Biochemist: The target is a bacterial Death-on-curing family protein: MNYIDIEFALKVHDMIIEKSGGMAGIKDQGQLESVLTHIQNDIYYPGFEDKLTHLIFSIIQFHMFIDGNKRTSISLGLYFMNLNHYTFADDDFILNMEDIVVGVAEGKITKLELKDLLTQLLK

The starting antibody Fv, numbered sequentially along each chain, is: VH: QVQLVQSGAEVKKPGASVKVSCKAFGYSFLESVIHWVRQAPGQGLEWVGWIRIYNGDTNYAQKFQGRVTMTRDTSISTAYMELSRLRSDDTAVYYCARFPLSPFEKEIWGQGTMVTVSS VL: DIQMTQSPSSVSASVGDRVTIACRASESNSKFLNWYQQRPGKAPQLLIYAVSSLQSGVPSRFSGSGSGTDFTLTINSLQPEDFATYYCQQNHGYQVTFGGGTKLEIK

Modelled complex:
């Protein structure tokens, strides 16, 4: 299992903001570091889908960045999948995830529902 | 308010079994792992095992293999620990706990359940 | 299973002192090392997670450090409420282990 490091995650967010606009910056770097560390704990996140779900959900639900949380969650999720040899077209993942991450941000999609959706996408 | 509430104190004889309950309030029970930790009088903390709530998976400390069973009932947000073939050195306070996974989750410990094993 | 060795088993100190507590793991796995405080008659409370990260609401006089097999909890400028027992805790794969504890007593 290959994991995202904090400095790369911050660079991804910077690139998102550069392309899409909005305010750069992270609200609490310690929270993102904690998420990136805790997904490595197989007691709580035994499957890749558990790890991916927690990463995406946490960035959106807890507003880790000033702006770009939904786009950054998708981009880091895609990178995490690529690091672990999940192969499919990047555009397909982005398209499938656009409405899903809005639903998470609006509280319409729970963490367990997000896990089910991501599990299907990974098949 | 987020809390774990355990069943009351138990007095048992050697060879008996005890089942301690741990009821969760104020958070998503299904998305948690419940740990059981015991502490004999005047002694340190000893991990007994955990249960992953959404699927019932368990893992036990080697010392308790074959004597402990952890279960849950998701309809009432309750985890259970049953310890069989009790002996006097099982006398301890038994805690259930949800250990924090991230800064978004608080560490929650139950109040503890005293189990006394005496002849 | 991984063994966790704490030292010292007890320490006497005065208010205002600096105290250092050591924890050694039998195998290297530094990412999930936690420190707990237990006051008499109370459930344990998390102080430090992931070696050095301070839990919300924990005073900054507490700090954690270490890597590999060797870890340290430091309390700067000891306060009356800090007289308690301290435990390190680590998980390795699916198993969890507590250290034997260090009782911090008033001198």

Structural biologist: Every structure and effect on binding here is computed from a prediction of the interface, not measured.

Biochemist: VH Arg52 hydrogen-bonds to the backbone of target Ile43 and rests on Pro46, while VL Phe32 covers target Thr37, Gln40 and Asn41. Would dropping the candidate with VH Arg52Trp and VL Phe32Tyr mean missing a better binder?

Structural biologist: No, predicted binding declines sharply, and no reliable pose emerges. Losing arginine's hydrogen bond may matter, but I can't separate the changes.

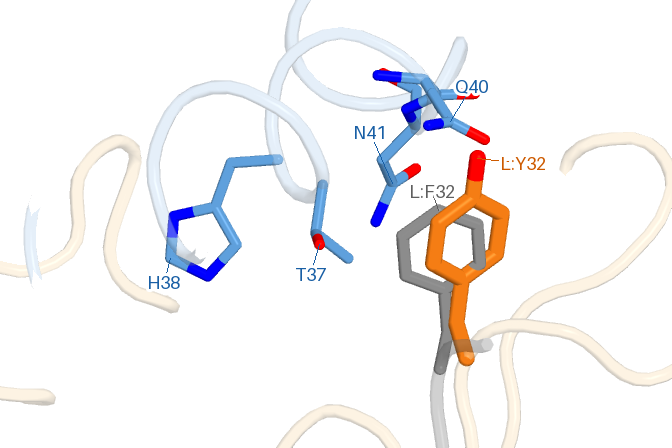
VL Phe32Tyr beside target Thr37, Gln40 and Asn41, with the old side chain gray, the new one orange and target residues blue. Only one of the repeated predictions is pictured each time, with dashes for its possible hydrogen bonds; only those that persist from model to model count as bonds in the text.

Biochemist: VH Pro100 grazes target His38, and VH Ser102 grazes target Ser34 and His54. VL Asn91 packs against target Ile43, which VL Gly93 just reaches. Does combining VH Pro100Gly and Ser102Gly with VL Asn91Gly and Gly93Asn outperform the parent?

Structural biologist: No, it's predicted to underperform badly. Its placement is too uncertain for contacts to explain why.

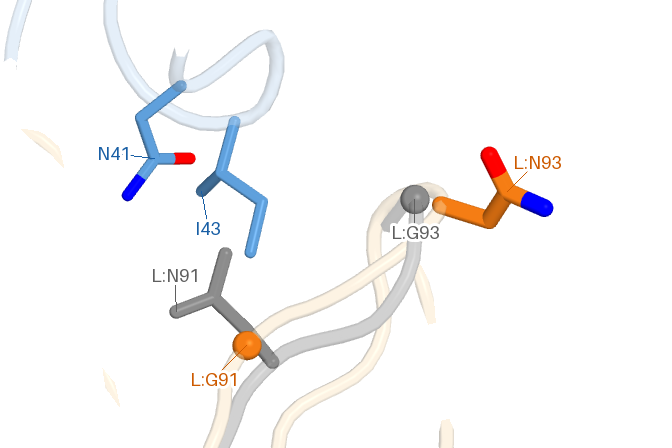
VL Asn91Gly and Gly93Asn near target Asn41 and Ile43, overlaid on the parent's pose.

Biochemist: VH Phe99 lies against target Tyr44, and VL Asn91 against target Ile43. Verdict on VH Phe99Leu with VL Asn91Glu?

Structural biologist: Beneficial in the prediction, so this becomes the parent. VH Leu99 only brushes target Tyr44, while VL Glu91 keeps the packing on target Ile43 and hydrogen-bonds to Asn41. Glutamate's longer reach plausibly helps, though neither change is isolated.

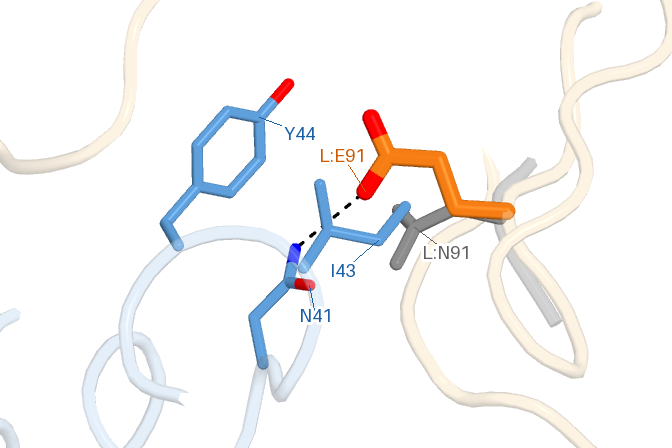
VL Asn91Glu among target Asn41, Ile43 and Tyr44.

Biochemist: Here VH Leu30 skims target Leu112, and VH Ser102 skims target His38, Tyr45 and His54. Do VH Leu30Ile and Ser102Gly make the binder less effective?

Structural biologist: No, it's modelled as about equally effective, and the parent stays. VH Ile30 packs against target Leu112, and VH Glu31 bonds to that residue's backbone, but VH Pro103 loses target Val35. The gains and loss may cancel.

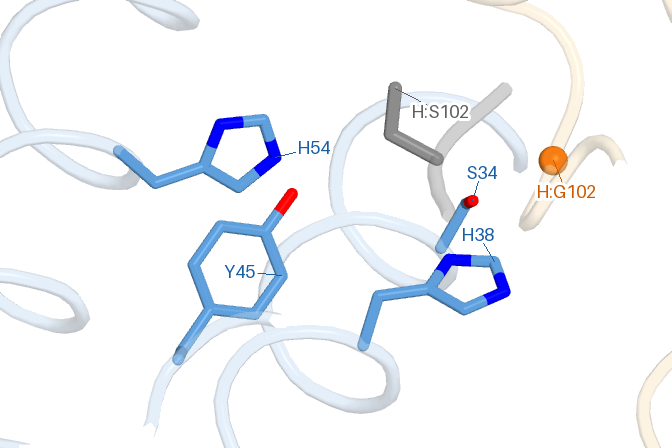
VH Ser102Gly near target Ser34, His38, Tyr45 and His54.

Biochemist: VH Pro103 contacts target Ser34, Val35 and His38; VH Phe104 contacts target Gln31, Val35, Ser58, Phe62 and Met64. VL Tyr94 lies on target Asp42 and Ile43, while VL Gln95 has no consistent partner. How do VH Pro103Gly and Phe104Tyr with VL Tyr94Lys and Gln95Thr affect binding strength?

Structural biologist: Predicted strength is essentially unaffected, so they aren't kept. Packing thins, with VH Tyr104 retaining target Gln31 and Phe62, but a new hydrogen bond from the VH Leu99 backbone to target Tyr44 may compensate.

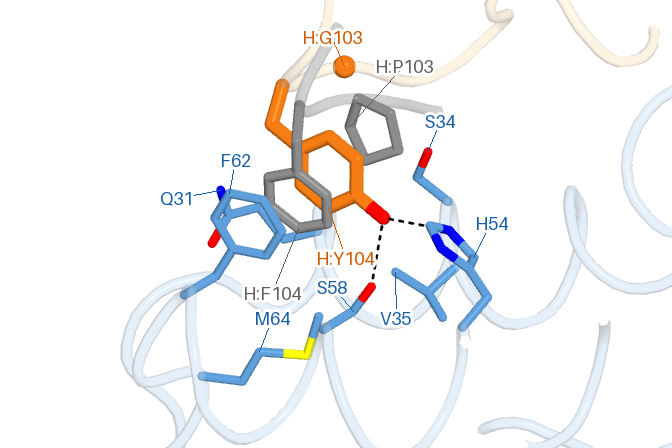
VH Phe104Tyr and Pro103Gly near target Gln31, Ser34, Val35 and Phe62.

Biochemist: VH Tyr54 leans on target Leu112. What's the likely effect of VH Tyr54His alongside VH Phe104Tyr, VL Phe32Thr and VL Tyr94Ser, which alter the aromatic contacts already described?

Structural biologist: A large predicted loss, with no dependable pose. Replacing several aromatic residues at once may remove too much packing.

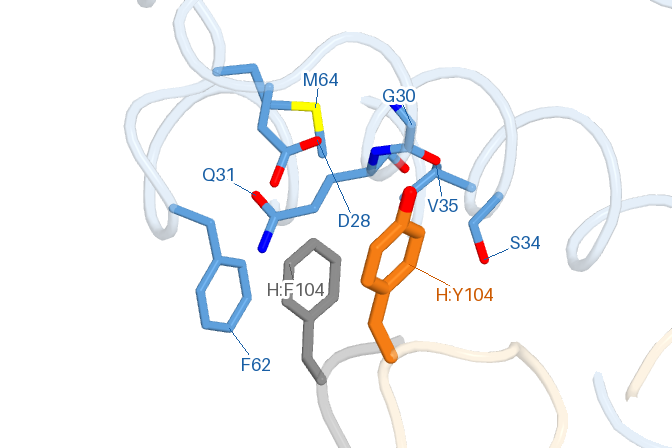
VH Phe104Tyr near target Gln31, Phe62 and Met64, overlaid on the parent's pose.

Biochemist: VL Lys31 hydrogen-bonds to target Gln40, and VL Tyr94 covers target Asp42 and Ile43. Would I miss a better binder by skipping VL Lys31Gln with Tyr94Leu?

Structural biologist: No, it's expected to bind about the same, so the parent stands. Glutamine keeps the hydrogen bond and leucine the packing, suggesting that neither the charge nor the ring is essential.

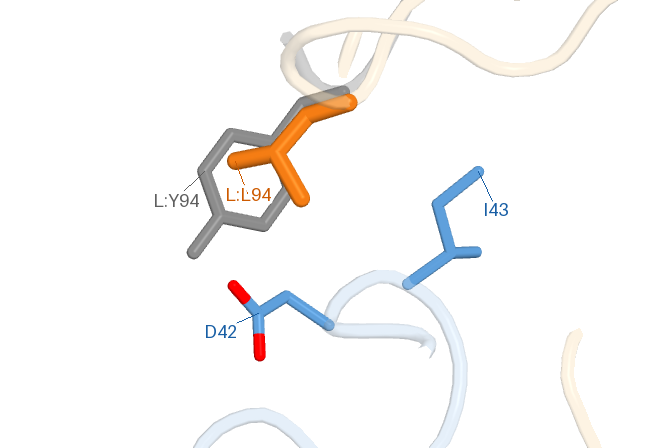
VL Tyr94Leu beside target Asp42 and Ile43.

Biochemist: VH Pro100 now has no stable contact, while VH Pro103 sits against target Ser34, Val35 and His38. Does VH Pro100Met with Pro103Thr outperform the parent?

Structural biologist: Yes, by a wide predicted margin, and it becomes the parent. VH Met100 packs against target Tyr44, and VH Thr103 hydrogen-bonds to target Ser34 through both backbone and side chain. Proline restricts the backbone and cannot donate hydrogen bonds, so replacing both may let CDR-H3 fit better.

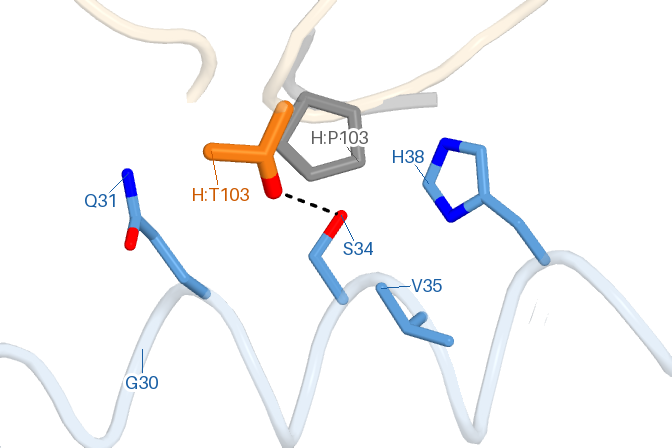
VH Pro103Thr near target Gln31, Ser34, Val35 and His38.

Biochemist: VH Leu30 now packs against target Leu112, and the VH Leu99 backbone bonds to target Tyr44. VH Phe104 still meets the target's Phe62 patch, and VL Phe32 its Gln40 patch. Verdict on VH Leu30Val, Leu99Phe and Phe104Tyr with VL Phe32Met?

Structural biologist: Strongly detrimental, as modelled. VH Val30 loses target Leu112, VH Tyr104 loses target Val35 and Met64, and VL Lys31 releases target Gln40. Backbone bonds to target Tyr44 and Ser34 also go, probably outweighing a new bond from VH Thr103 to target Gln31.

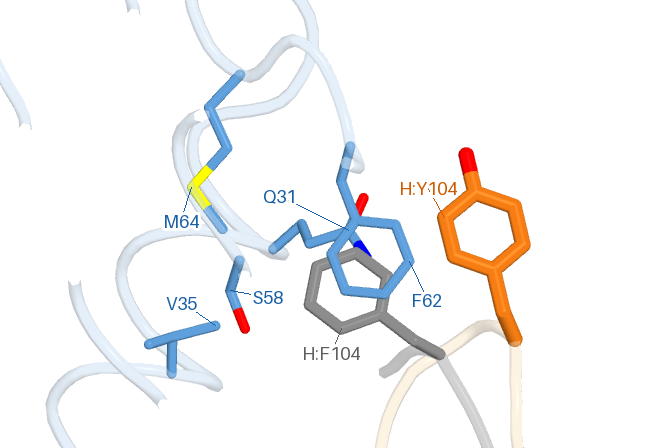
VH Phe104Tyr among target Gln31, Val35, Phe62 and Met64.

Biochemist: VH Arg52 bonds to the backbone of target Asp42 and Ile43, where VL Tyr94 packs. VH Ser102 grazes target Ser34, His38 and His54, and VH Phe104 holds its usual patch. Do VH Arg52Lys, Ser102Phe and Phe104Tyr with VL Tyr94Ser make the binder less effective?

Structural biologist: Yes, far less in the prediction, which finds no convincing placement. Lysine may not reproduce arginine's branched hydrogen bonding, and phenylalanine may crowd the loop, but both are guesses.

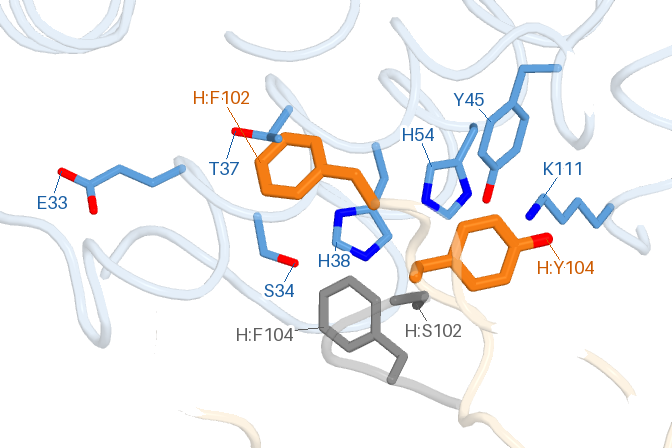
VH Phe104Tyr and Ser102Phe overlaid on the parent's pose, with target Ser34, His38 and His54.

Biochemist: VH Val33 and Met100 touch target Tyr44, the valine also meeting Ile43. VH Phe104 touches target Gln31, Val35, Phe62 and Met64, and framework VL Tyr49 touches target His38. How does binding respond to VH Val33Tyr, Met100Leu and Phe104Val with VL Tyr49Asn?

Structural biologist: Computed strength falls steeply, despite new hydrogen bonds to target Ile43 and His38. VH Val104 retains only target Phe62. VH Arg52 trades its backbone partners for a salt bridge with target Asp50, and nears the like-charged target Lys115. That shift and the thinner packing could both contribute.

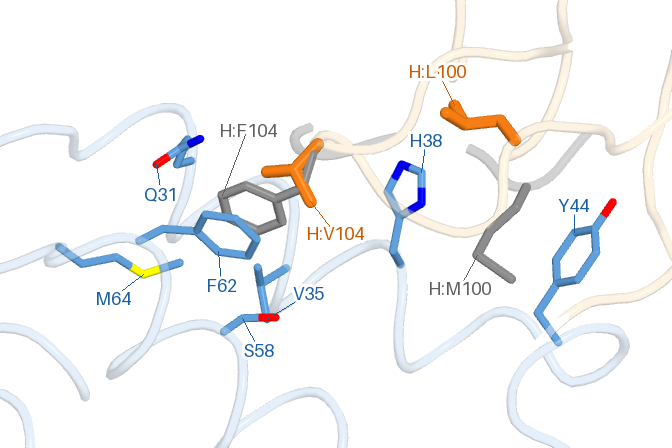
VH Phe104Val and Met100Leu with target His38, Tyr44 and Phe62.

Biochemist: VH Thr103 bonds to target Ser34, which VH Ser102 brushes, and VH Phe104 and VL Phe32 pack as before. What's the likely effect of VH Ser102Gly, Thr103Ile and Phe104Tyr with VL Phe32Met?

Structural biologist: A large loss is expected. VH Ile103 packs against target Gln31 and Phe62 but lacks the Ser34 bonds, VH Tyr104 keeps only target Phe62, and VL Lys31 loses target Gln40. The new nonpolar contact apparently can't repay those losses.

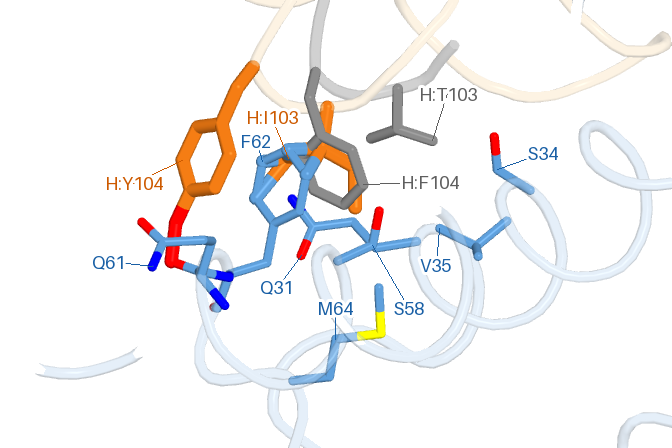
VH Phe104Tyr and Thr103Ile near target Gln31, Ser34 and Phe62.

Biochemist: VL Phe32 and Glu91 both engage target Asn41, by packing and hydrogen bonding respectively. Would dropping VL Phe32Asn with Glu91Ile cost me a better binder?

Structural biologist: No, predicted binding is far weaker, and the pose is unresolved. Removing both partners of target Asn41 may be responsible.

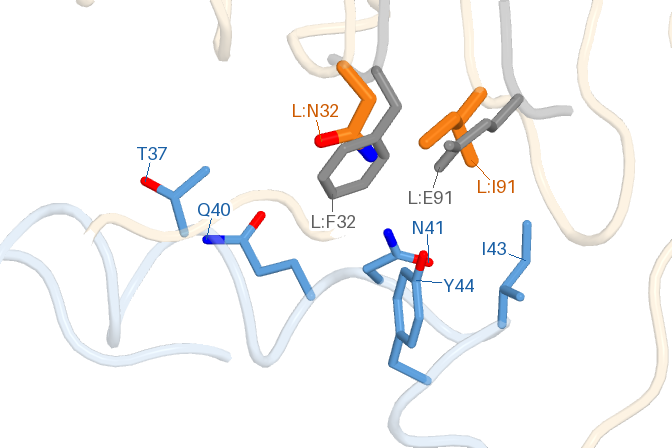
VL Glu91Ile and Phe32Asn around target Gln40, Asn41 and Ile43.

Biochemist: VH Arg52 holds the target backbone at Asp42 and Ile43, and the VH Leu101 backbone bonds to target His38. Does VH Arg52Ile with Leu101Tyr outperform the parent?

Structural biologist: No, it's predicted to fall far short, without a trustworthy pose. Isoleucine can't supply arginine's side-chain hydrogen bonds, though tyrosine's bulk could also hurt.

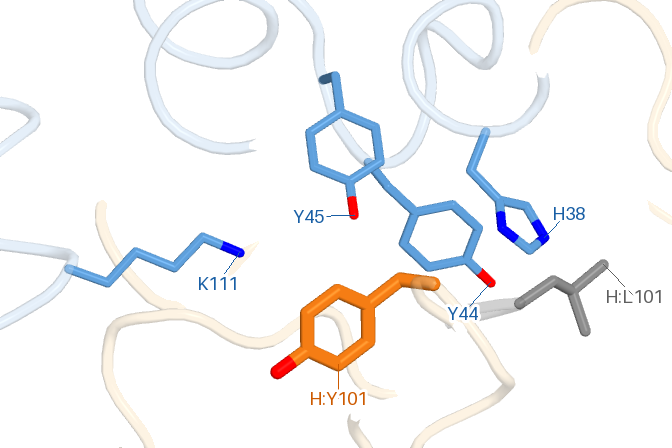
VH Leu101Tyr near target His38, Tyr44, Tyr45 and Lys111.

Biochemist: VH Leu30, Trp50 and Leu99 meet target Leu112, Ile43 and Tyr44 respectively, and VL Phe32 covers the target's Gln40 patch. Verdict on VH Leu30Ile, Trp50Leu and Leu99Glu with VL Phe32Tyr?

Structural biologist: Very detrimental by prediction, with no settled pose. Losing tryptophan's broad face or putting a charge beside target Tyr44 might explain it.

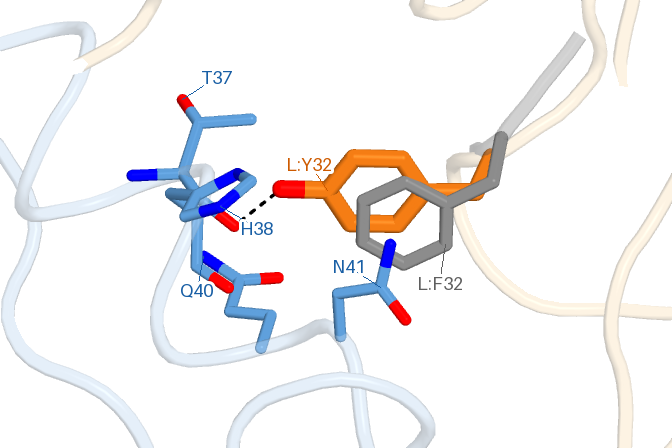
VL Phe32Tyr with target Thr37, His38, Gln40 and Asn41.

Biochemist: VH Met100 rests on target Tyr44, VH Ser102 brushes target Ser34 while VH Thr103 bonds to it, and VL Tyr94 covers target Asp42 and Ile43. What do VH Met100Gly, Ser102Gly and Thr103Gly with VL Tyr94Leu do to binding strength?

Structural biologist: Predicted strength increases, making this the parent. The VH Gly100 and Gly102 backbones bond to target His38 and Ser34 respectively, while VH Gly103 has no lasting contact. VL Leu94 preserves the packing, and VL Glu91 gains a bond to target Tyr44, although VL Lys31 and Tyr49 stop packing against target Gln40 and His38. Glycine's flexibility may let the backbone approach the target helix.

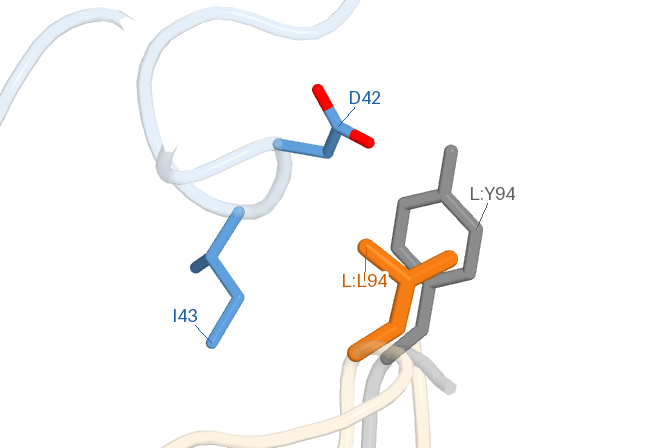
VL Tyr94Leu against target Asp42 and Ile43.

Biochemist: VH Tyr54 contacts target Leu112, and VL Phe32 contacts target Thr37, Gln40 and Asn41. Do VH Tyr54Asn and VL Phe32Ser make the binder less effective?

Structural biologist: Yes, less effective as modelled. VH Asn54 merely grazes target Lys115, and VL Ser32 target Asn41. These small polar side chains probably can't replace the rings' packing.

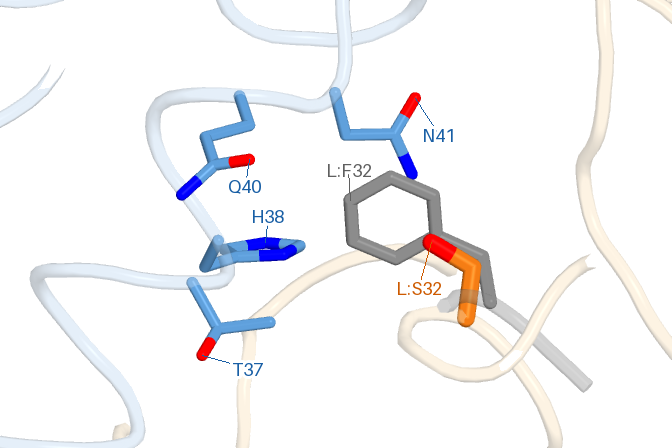
VL Phe32Ser near target Thr37, Gln40 and Asn41.

Biochemist: Which design comes out best overall?

Structural biologist: The current parent, carrying VH Phe99Leu, Pro100Gly, Ser102Gly and Pro103Gly with VL Asn91Glu and Tyr94Leu relative to the start. Its interface is confidently modelled, and its predicted binding is far better: VH: QVQLVQSGAEVKKPGASVKVSCKAFGYSFLESVIHWVRQAPGQGLEWVGWIRIYNGDTNYAQKFQGRVTMTRDTSISTAYMELSRLRSDDTAVYYCARLGLGGFEKEIWGQGTMVTVSS VL: DIQMTQSPSSVSASVGDRVTIACRASESNSKFLNWYQQRPGKAPQLLIYAVSSLQSGVPSRFSGSGSGTDFTLTINSLQPEDFATYYCQQEHGLQVTFGGGTKLEIK

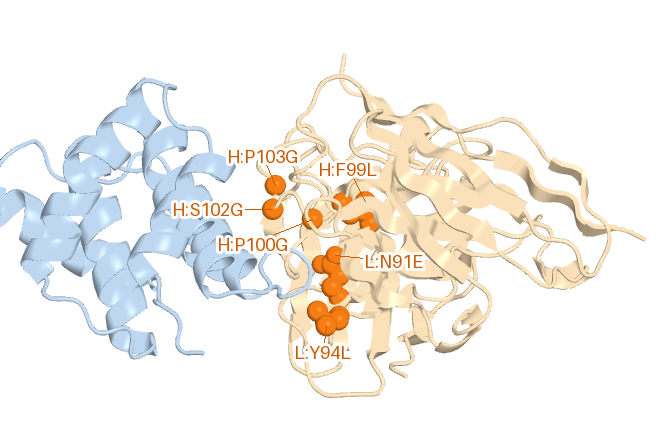
The final complex, with the target pale blue, the binder pale orange and side chains that differ from the start as orange spheres.

Biochemist: So what does this target want from a binder?

Structural biologist: The predictions favor surrounding the target loop from Asn41 to Tyr44, with hydrogen bonds from VH Arg52, VH His35 and VL Glu91, and packing from VH Val33, VH Trp50 and leucine or tyrosine at VL 94. They favor rings at VH Phe104, against target Val35, Phe62 and Met64; at VL Phe32, over target Thr37, Gln40 and Asn41; and at VH Tyr54, joining VH Leu30 on target Leu112. Lysine or glutamine at VL 31 can serve target Gln40, and CDR-H3 does best when its backbone can bond to target Ser34 and His38, though adding glycine doesn't always help.

They argue against replacing VH Arg52 or VL Phe32, or shrinking VH Phe104. Every such candidate fares worse, although each carries other changes too, so the blame on any one position remains an inference.